Biochemist: The site on this target, dihydrofolate reductase from Phycisphaerae, includes the very first residue of its chain, a methionine, alongside several acidic and hydrophobic side chains. The binder is a nanobody, numbered sequentially rather than by an antibody scheme.

The target is MRISLIVAAAENHVIGRDGDLPWHLPADLRYFKNTTMGHPVIMGRRTWESFDGGLPGRRCIVLSRNPQLELEGAATAGSLEEAIQMAGEAEELFIAGGGEIYRIAMEQELADRILLTRIHATVEGDATFSPLDPQVWRCDSRDRRDADDRNEYACSFESWLRS

The starting nanobody is EVQLVESGGGLVQTGDSLRLSCAASGSTGSFSNMAWFRQAPGKQRELVARVFRAGLTIYADFAKVRFTISRDTAKQTVYLQMSSLRPEDTAVYYCAVDYGAEEYWGQGTQVTVSS

A model of the two together, with the target as the first chain:
């Protein structure tokens, strides 16, 4: 089973502000939805709630310490270990934030790949994703997309593999 | 090319213990995770246990109490310590690793538990 982190971060490593994204990038949302289609996805509750209309076509597993939490369109798990076990024997598993979940996944060295959307801007925020150590991670591909009338900032879709 | 060689299988009696080993070769890096699977006759292959690079372990429900997965990074080897074996543990046991973007499997080792 391959485990991939999928994350969008600004040049100053910000991923969120006050529980929200500090940008408007429909192209990144589409990239996320297309990339995770047909695969299990582990996320925090705030990240789940940020998707209007849910995430059809994939098994979403939402981390929560509340054992009574019931979500339409998602399973719940009390820990990252439980969530991985619930993903079963999927060929690929995605981990999609927020910041605490990324931190735990990086500390436990769970990921084989990091799909990083690098947003070419400096933004204010209170959640970050640490820079990737180049002695551990190698950029395998980078695909730049310019800003437009619907996408506030330019970004690059990057694929990072362990060296 | 990564190659995996399982060993330590055999015929044992109910209540016995057995230690499986899987040695990996043909890689220059460590594996993100290493796993044991099993396949009994007429059944689908199922996860037994998985161990991650930093030591996190995942067990199937049937394995949580009786089986212990561990790894030796220096030898690039994963182990499965099986105790209190039962006839229903009779299966071919396979190891698997992820390396690069590929998943690699061994040829399997037979474990047979007699009553």

Structural biologist: All the structures and outcomes we discuss are computed predictions, not laboratory measurements.

Biochemist: The first mutant changes two CDR2 residues, arginine 53 to aspartate and isoleucine 58 to arginine. Arg53 forms a salt bridge with target Glu109, while Ile58 rests on target Glu81, Ile84 and Gln85. Would it bind better or worse than the start?

Structural biologist: Worse, by prediction, with no reliable docking. Aspartate could repel Glu109, and arginine may suit Ile84 poorly, but their effects cannot be separated.

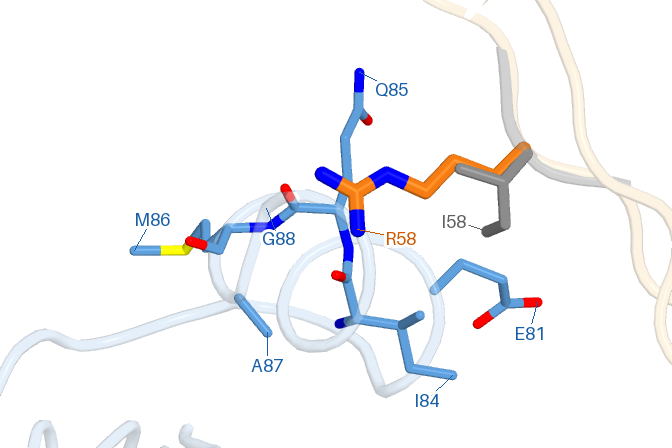
Isoleucine 58 to arginine, overlaid on the earlier pose near target Glu81, Ile84 and Gln85, with the old side chain gray, the new one orange and target residues blue. The close-ups each come from a single predicted structure, whose polar contacts are dashed; the text goes by what most predictions agree on, which may be fewer bonds.

Biochemist: In CDR3, Tyr99 has no consistent contact with the target. What is the expected outcome of tyrosine 99 to phenylalanine?

Structural biologist: Likely comparable binding. Phenylalanine makes no lasting contact either, so the hydroxyl seems unimportant here. The starting design stays.

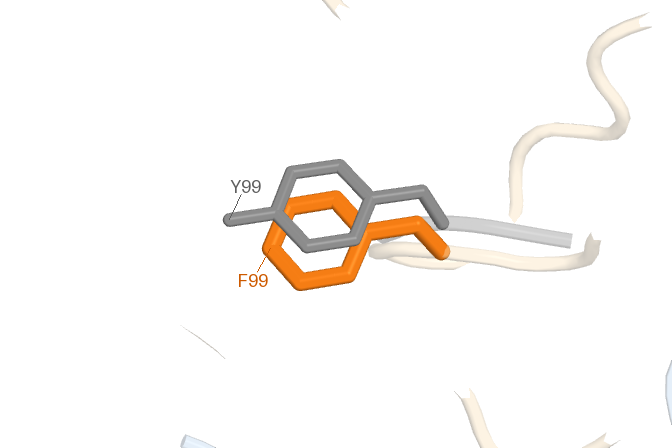
Tyrosine 99 to phenylalanine, with no target residue near enough to draw.

Biochemist: Back in CDR2, Phe52 lies against target Ile3, Ile84 and Leu110, and Ala54 against target Gln108 and Glu109. What happens with phenylalanine 52 to asparagine plus alanine 54 to glycine?

Structural biologist: Predicted binding goes down, and the placement becomes uncertain. Asparagine probably covers that hydrophobic patch poorly, while glycine removes a methyl group and may loosen the loop. Either could be responsible.

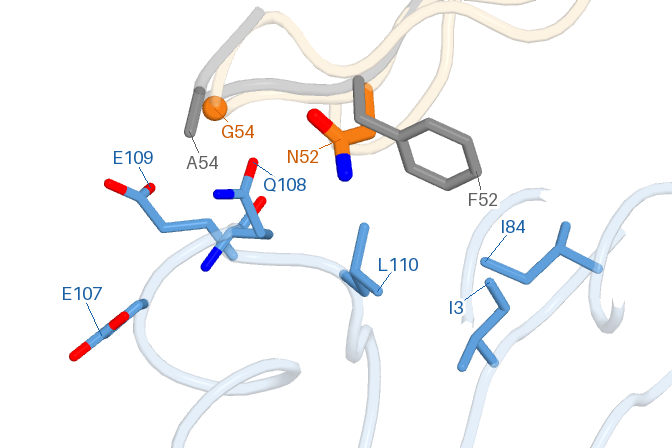
Phenylalanine 52 to asparagine and alanine 54 to glycine, overlaid on the earlier pose near target Ile3, Ile84, Gln108, Glu109 and Leu110.

Biochemist: Asn33 in CDR1 only grazes target Met1 and Asp112. Does asparagine 33 to glutamine send binding up, down or leave it flat?

Structural biologist: Up, in the model. Gln33 hydrogen-bonds to the backbone of Met1, probably because an extra methylene brings its amide within reach. This becomes the best design so far.

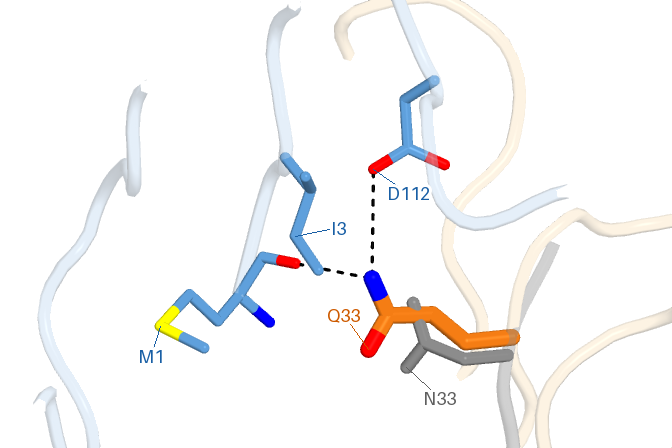
Asparagine 33 to glutamine, beside target Met1, Ile3 and Asp112.

Biochemist: Should phenylalanine 52 to tyrosine go into affinity maturation? That is the binder's ring against target Ile3, Ile84 and Leu110.

Structural biologist: No; it is predicted to undermine binding. Tyrosine keeps Ile3 and Leu110 but loses Ile84, and binder Glu103 loses a hydrogen bond to the target's Met1 backbone. The hydroxyl may be unwelcome among these greasy side chains.

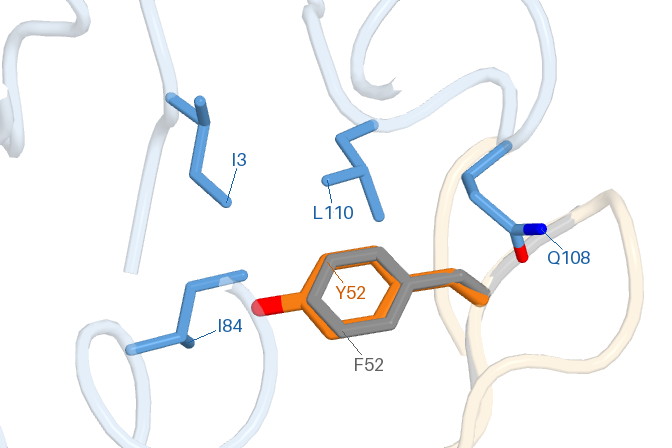
Phenylalanine 52 to tyrosine, near target Ile3, Ile84 and Leu110.

Biochemist: In the best design so far, Asp98 of CDR3 sits close to target Asp112. Does aspartate 98 to tyrosine strengthen binding?

Structural biologist: Yes, it is expected to, and we keep it. Tyr98 leans on target Met1, although binder Glu103 loses its backbone bond there. Relief from two neighboring negative charges plausibly helps, as may the new packing.

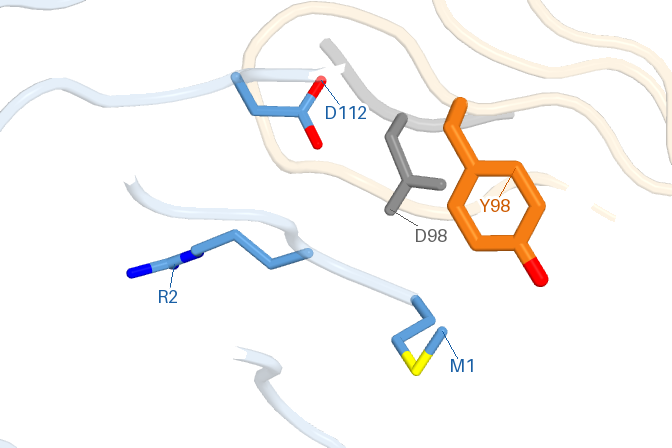
Aspartate 98 to tyrosine, near target Met1, Arg2 and Asp112.

Biochemist: Next come isoleucine 58 to threonine and tyrosine 98 to phenylalanine. Ile58 touches target Glu81, Ile84 and Gln85, and Tyr98 touches target Met1. Better or worse?

Structural biologist: Worse than the best design so far, the prediction says. Thr58 keeps Glu81 and Ile84 and hydrogen-bonds to Gln85, but Phe98 hardly reaches Met1, and binder Leu47 leaves target Glu89. Lost packing may outweigh the contacts gained, though neither mutation can be singled out.

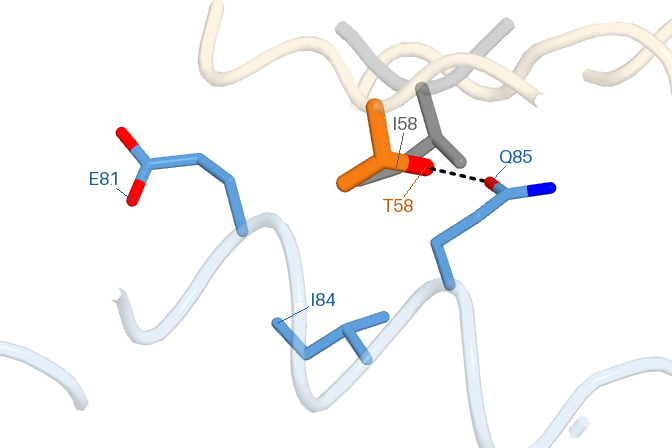
Isoleucine 58 to threonine, beside target Glu81, Ile84 and Gln85.

Biochemist: Binder Tyr59 hydrogen-bonds through its backbone to target Gln85. What should we expect from tyrosine 59 to alanine?

Structural biologist: Binding is predicted to be comparable. Alanine makes the same backbone bond, which needs no ring, and binder Lys64 gains one to Gln85. With no clear advantage, Tyr59 stays.

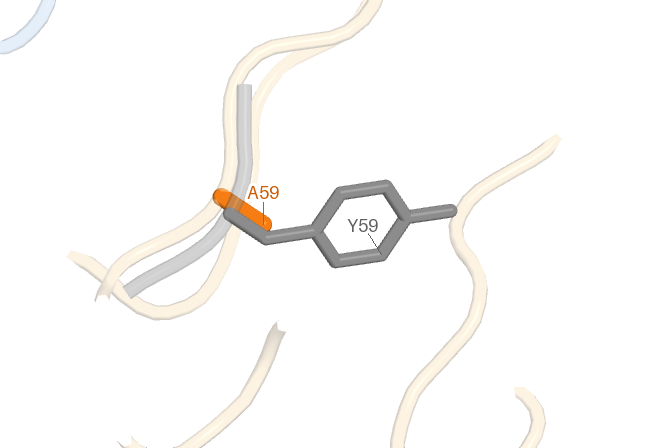
Tyrosine 59 to alanine, with no target residue close enough to show.

Biochemist: Ser32 in CDR1 hydrogen-bonds to target Asp112, and binder Tyr98 rests on target Met1. What happens with serine 32 to tyrosine and tyrosine 98 to leucine?

Structural biologist: Predicted binding falls sharply, and no dependable pose emerges. A bulky ring may not fit where serine meets Asp112, but the leucine could also contribute.

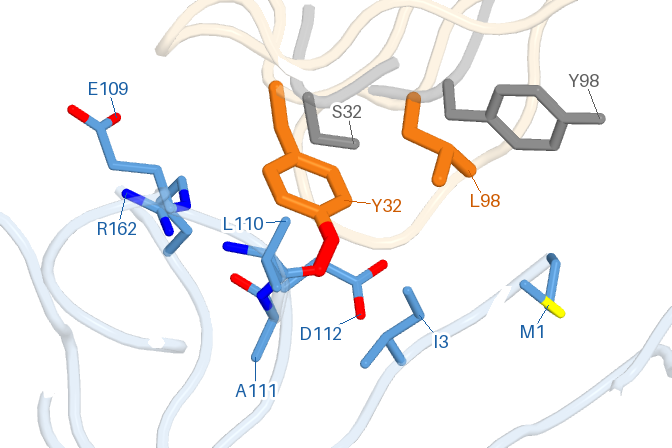
Serine 32 to tyrosine and tyrosine 98 to leucine, near target Met1, Ile3, Leu110 and Asp112.

Biochemist: Now take isoleucine 58 to threonine alone, at the binder's contact with target Glu81, Ile84 and Gln85. Up, down or flat?

Structural biologist: Down, as computed. Thr58 retains Glu81 and Ile84 but loses Gln85, and new contacts from binder Arg50 and Lys64 do not rescue it. Isoleucine's larger nonpolar surface probably fits this helix better.

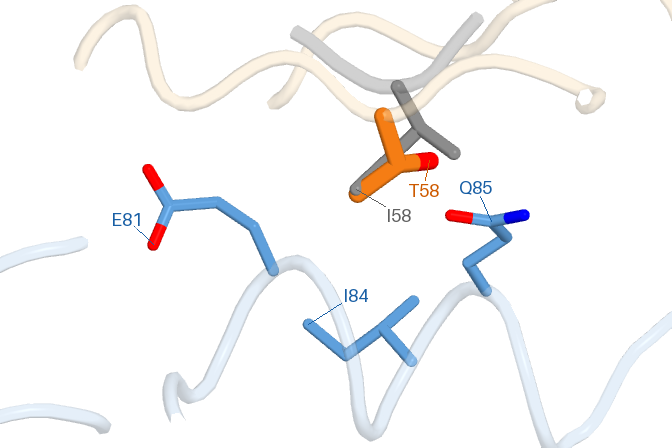
Isoleucine 58 to threonine as a single mutation, beside target Glu81, Ile84 and Gln85.

Biochemist: In the best design so far, Phe52 touches target Ile3 and Leu110, and Tyr98 touches target Met1. Should phenylalanine 52 to tryptophan with tyrosine 98 to valine go forward?

Structural biologist: Yes; the pair is predicted to boost binding, so both are kept. Trp52 spans Ile3, Ile84 and Leu110, while Val98 sits against target Asp112. Binder Glu103 regains its bond to Met1, though binder Ile58 slips off Ile84. The broad indole may cover the patch more fully, but the credit belongs to the pair.

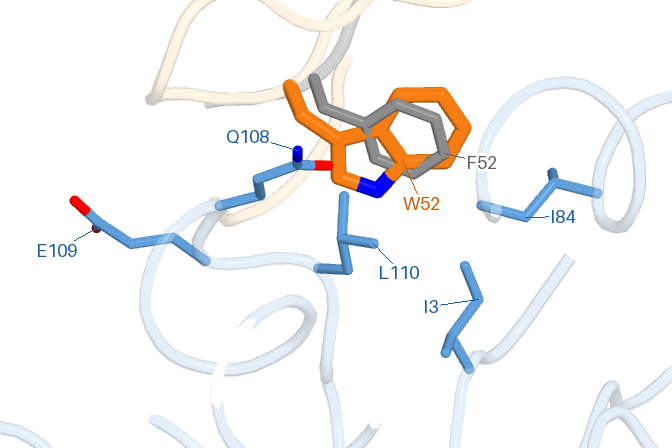
Phenylalanine 52 to tryptophan, near target Ile3, Ile84 and Leu110.

Biochemist: Binder Ile58 now rests on target Gln85, and Glu103 in CDR3 bonds to the target's Met1 backbone. Does isoleucine 58 to threonine with glutamate 103 to methionine strengthen binding?

Structural biologist: No, predicted binding gets much weaker, and the complex has no trustworthy arrangement. Threonine was already unfavorable alone, and methionine cannot replace the carboxylate's hydrogen bond, so the costs may add up.

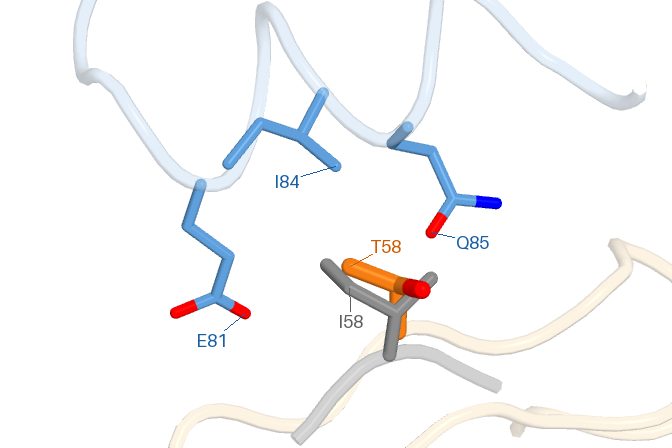
Isoleucine 58 to threonine, shown with target Glu81, Ile84 and Gln85.

Biochemist: Binder Gln33 now hydrogen-bonds to both the Met1 backbone and Asp112 of the target. Would glutamine 33 to arginine bind better or worse?

Structural biologist: Worse, according to the model. Arg33 keeps the Met1 bond, touches target Ile3 and forms a salt bridge with Asp112, while binder Ala101 loses a backbone bond to target Arg2. The contacts don't readily explain the decline; perhaps burying a long, charged side chain costs more than it returns.

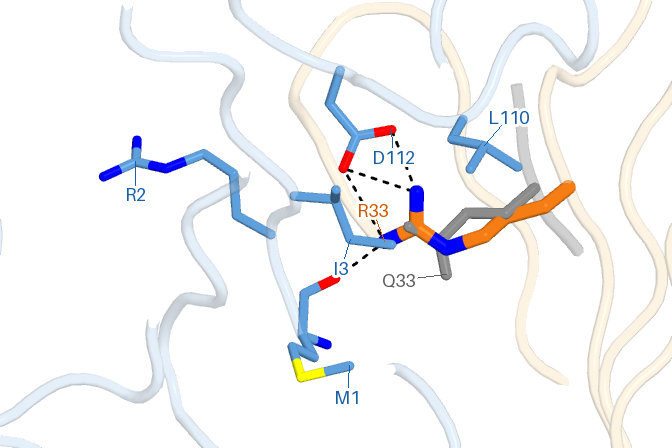
Glutamine 33 to arginine, among target Met1, Arg2, Ile3 and Asp112.

Biochemist: Arg50 in CDR2 touches target Met1 and forms a salt bridge with target Glu89. What is the forecast for arginine 50 to tyrosine?

Structural biologist: Binding is likely impaired. Tyr50 still touches Met1, but the salt bridge goes, as do binder Phe37's contact with Glu89 and binder Gln33's bond to target Asp112. That suggests a positive charge helps seat the nanobody here.

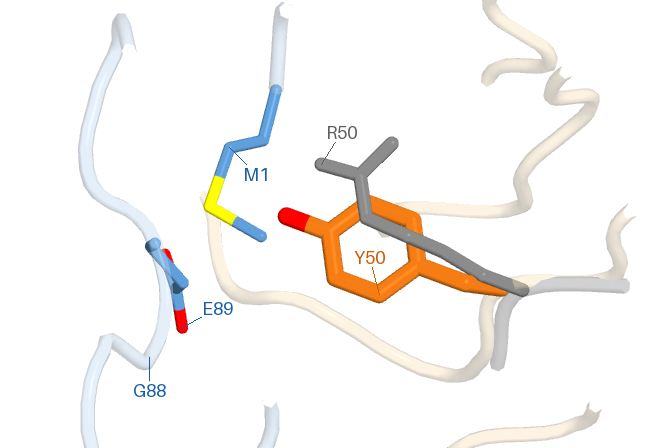
Arginine 50 to tyrosine, near target Met1, Gly88 and Glu89.

Biochemist: In CDR3, Val98 lies against target Asp112, and Gly100 just brushes target Leu161. What happens with valine 98 to asparagine and glycine 100 to glutamate?

Structural biologist: Predicted binding goes up, making this the best design so far. Asn98 hydrogen-bonds to Asp112 and the target's Met1 backbone, Glu100 forms a salt bridge with target Arg138, and binder Ala101 settles against Asp112. A neutral amide can bond without repelling Asp112, and glutamate reaches a charge that glycine cannot. Either or both may drive the gain.

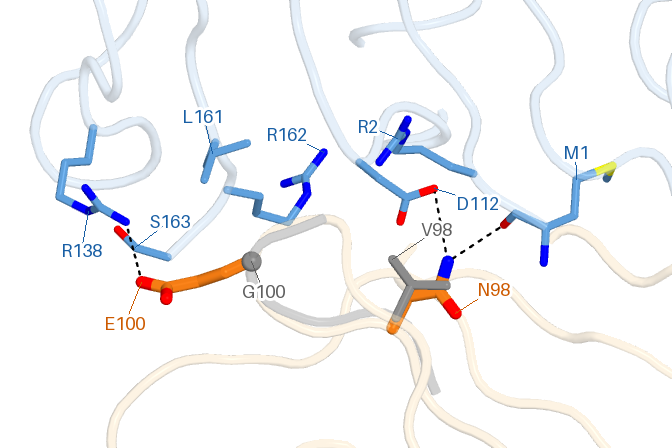
Valine 98 to asparagine and glycine 100 to glutamate, near target Met1, Asp112, Arg138 and Leu161.

Biochemist: Ser30 in CDR1 skims target Ser163, and Leu56 in CDR2 lies on target Glu81 and Leu110. With serine 30 to valine and leucine 56 to asparagine, is it up, down or flat?

Structural biologist: Down, in the prediction. Val30 remains peripheral, Asn56 only grazes target Gln108 and Leu110, and binder Arg53 loses its packing against target Glu109. Losing leucine's hydrophobic contact is a plausible cause, though it is not isolated.

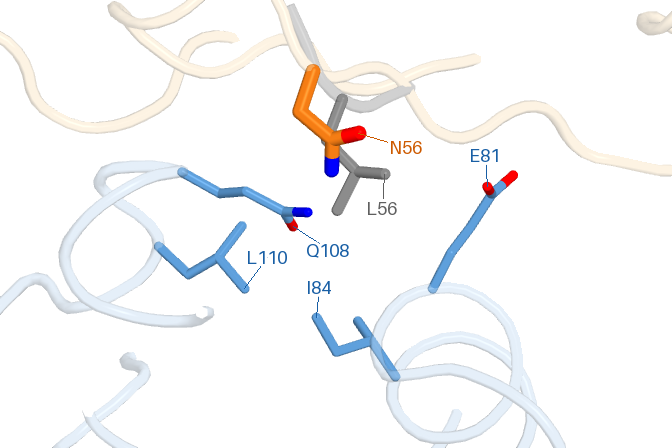
Leucine 56 to asparagine, near target Glu81, Gln108 and Leu110.

Biochemist: Which design comes out best overall?

Structural biologist: The one carrying Gln33, Trp52, Asn98 and Glu100. It is predicted to bind far better than the start, with a confidently modelled interface.

Its sequence is EVQLVESGGGLVQTGDSLRLSCAASGSTGSFSQMAWFRQAPGKQRELVARVWRAGLTIYADFAKVRFTISRDTAKQTVYLQMSSLRPEDTAVYYCAVNYEAEEYWGQGTQVTVSS

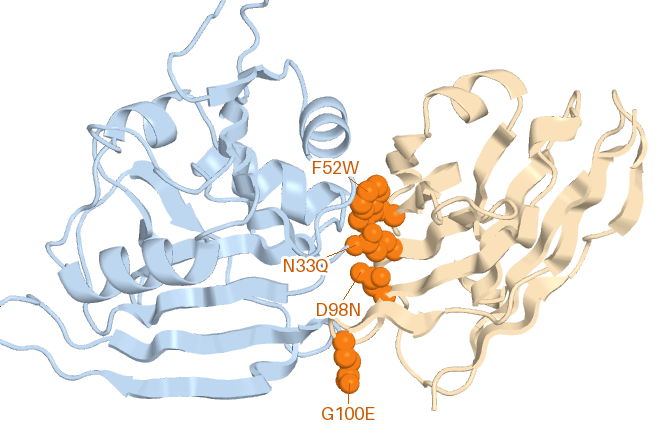
The final complex, with the target pale blue, the binder pale orange and side chains that differ from the start as orange spheres.

Biochemist: So what does this target want from a binder?

Structural biologist: The predictions favor a large aromatic at binder position 52, covering target Ile3, Ile84 and Leu110, flanked by hydrophobic Leu56 and Ile58. Tryptophan there also hydrogen-bonds to the Leu110 backbone in the final model. Around target Met1 and Asp112, they favor neutral hydrogen-bonding groups from binder Ser32, Gln33 and Asn98, with binder Glu103 also engaging the Met1 backbone. Opposite charges complete the interface: binder Arg50 with target Glu89, binder Arg53 with target Glu109, and binder Glu100 with target Arg138.

On the binder, they disfavor aspartate at 98, arginine at 33, tyrosine at 50 or 52, and threonine at 58. Bulk at 32, aspartate at 53 and asparagine at 52 or 56 are also suspect, though seen only in paired mutations. Alanine at 59 and phenylalanine at 99 appear to make little difference.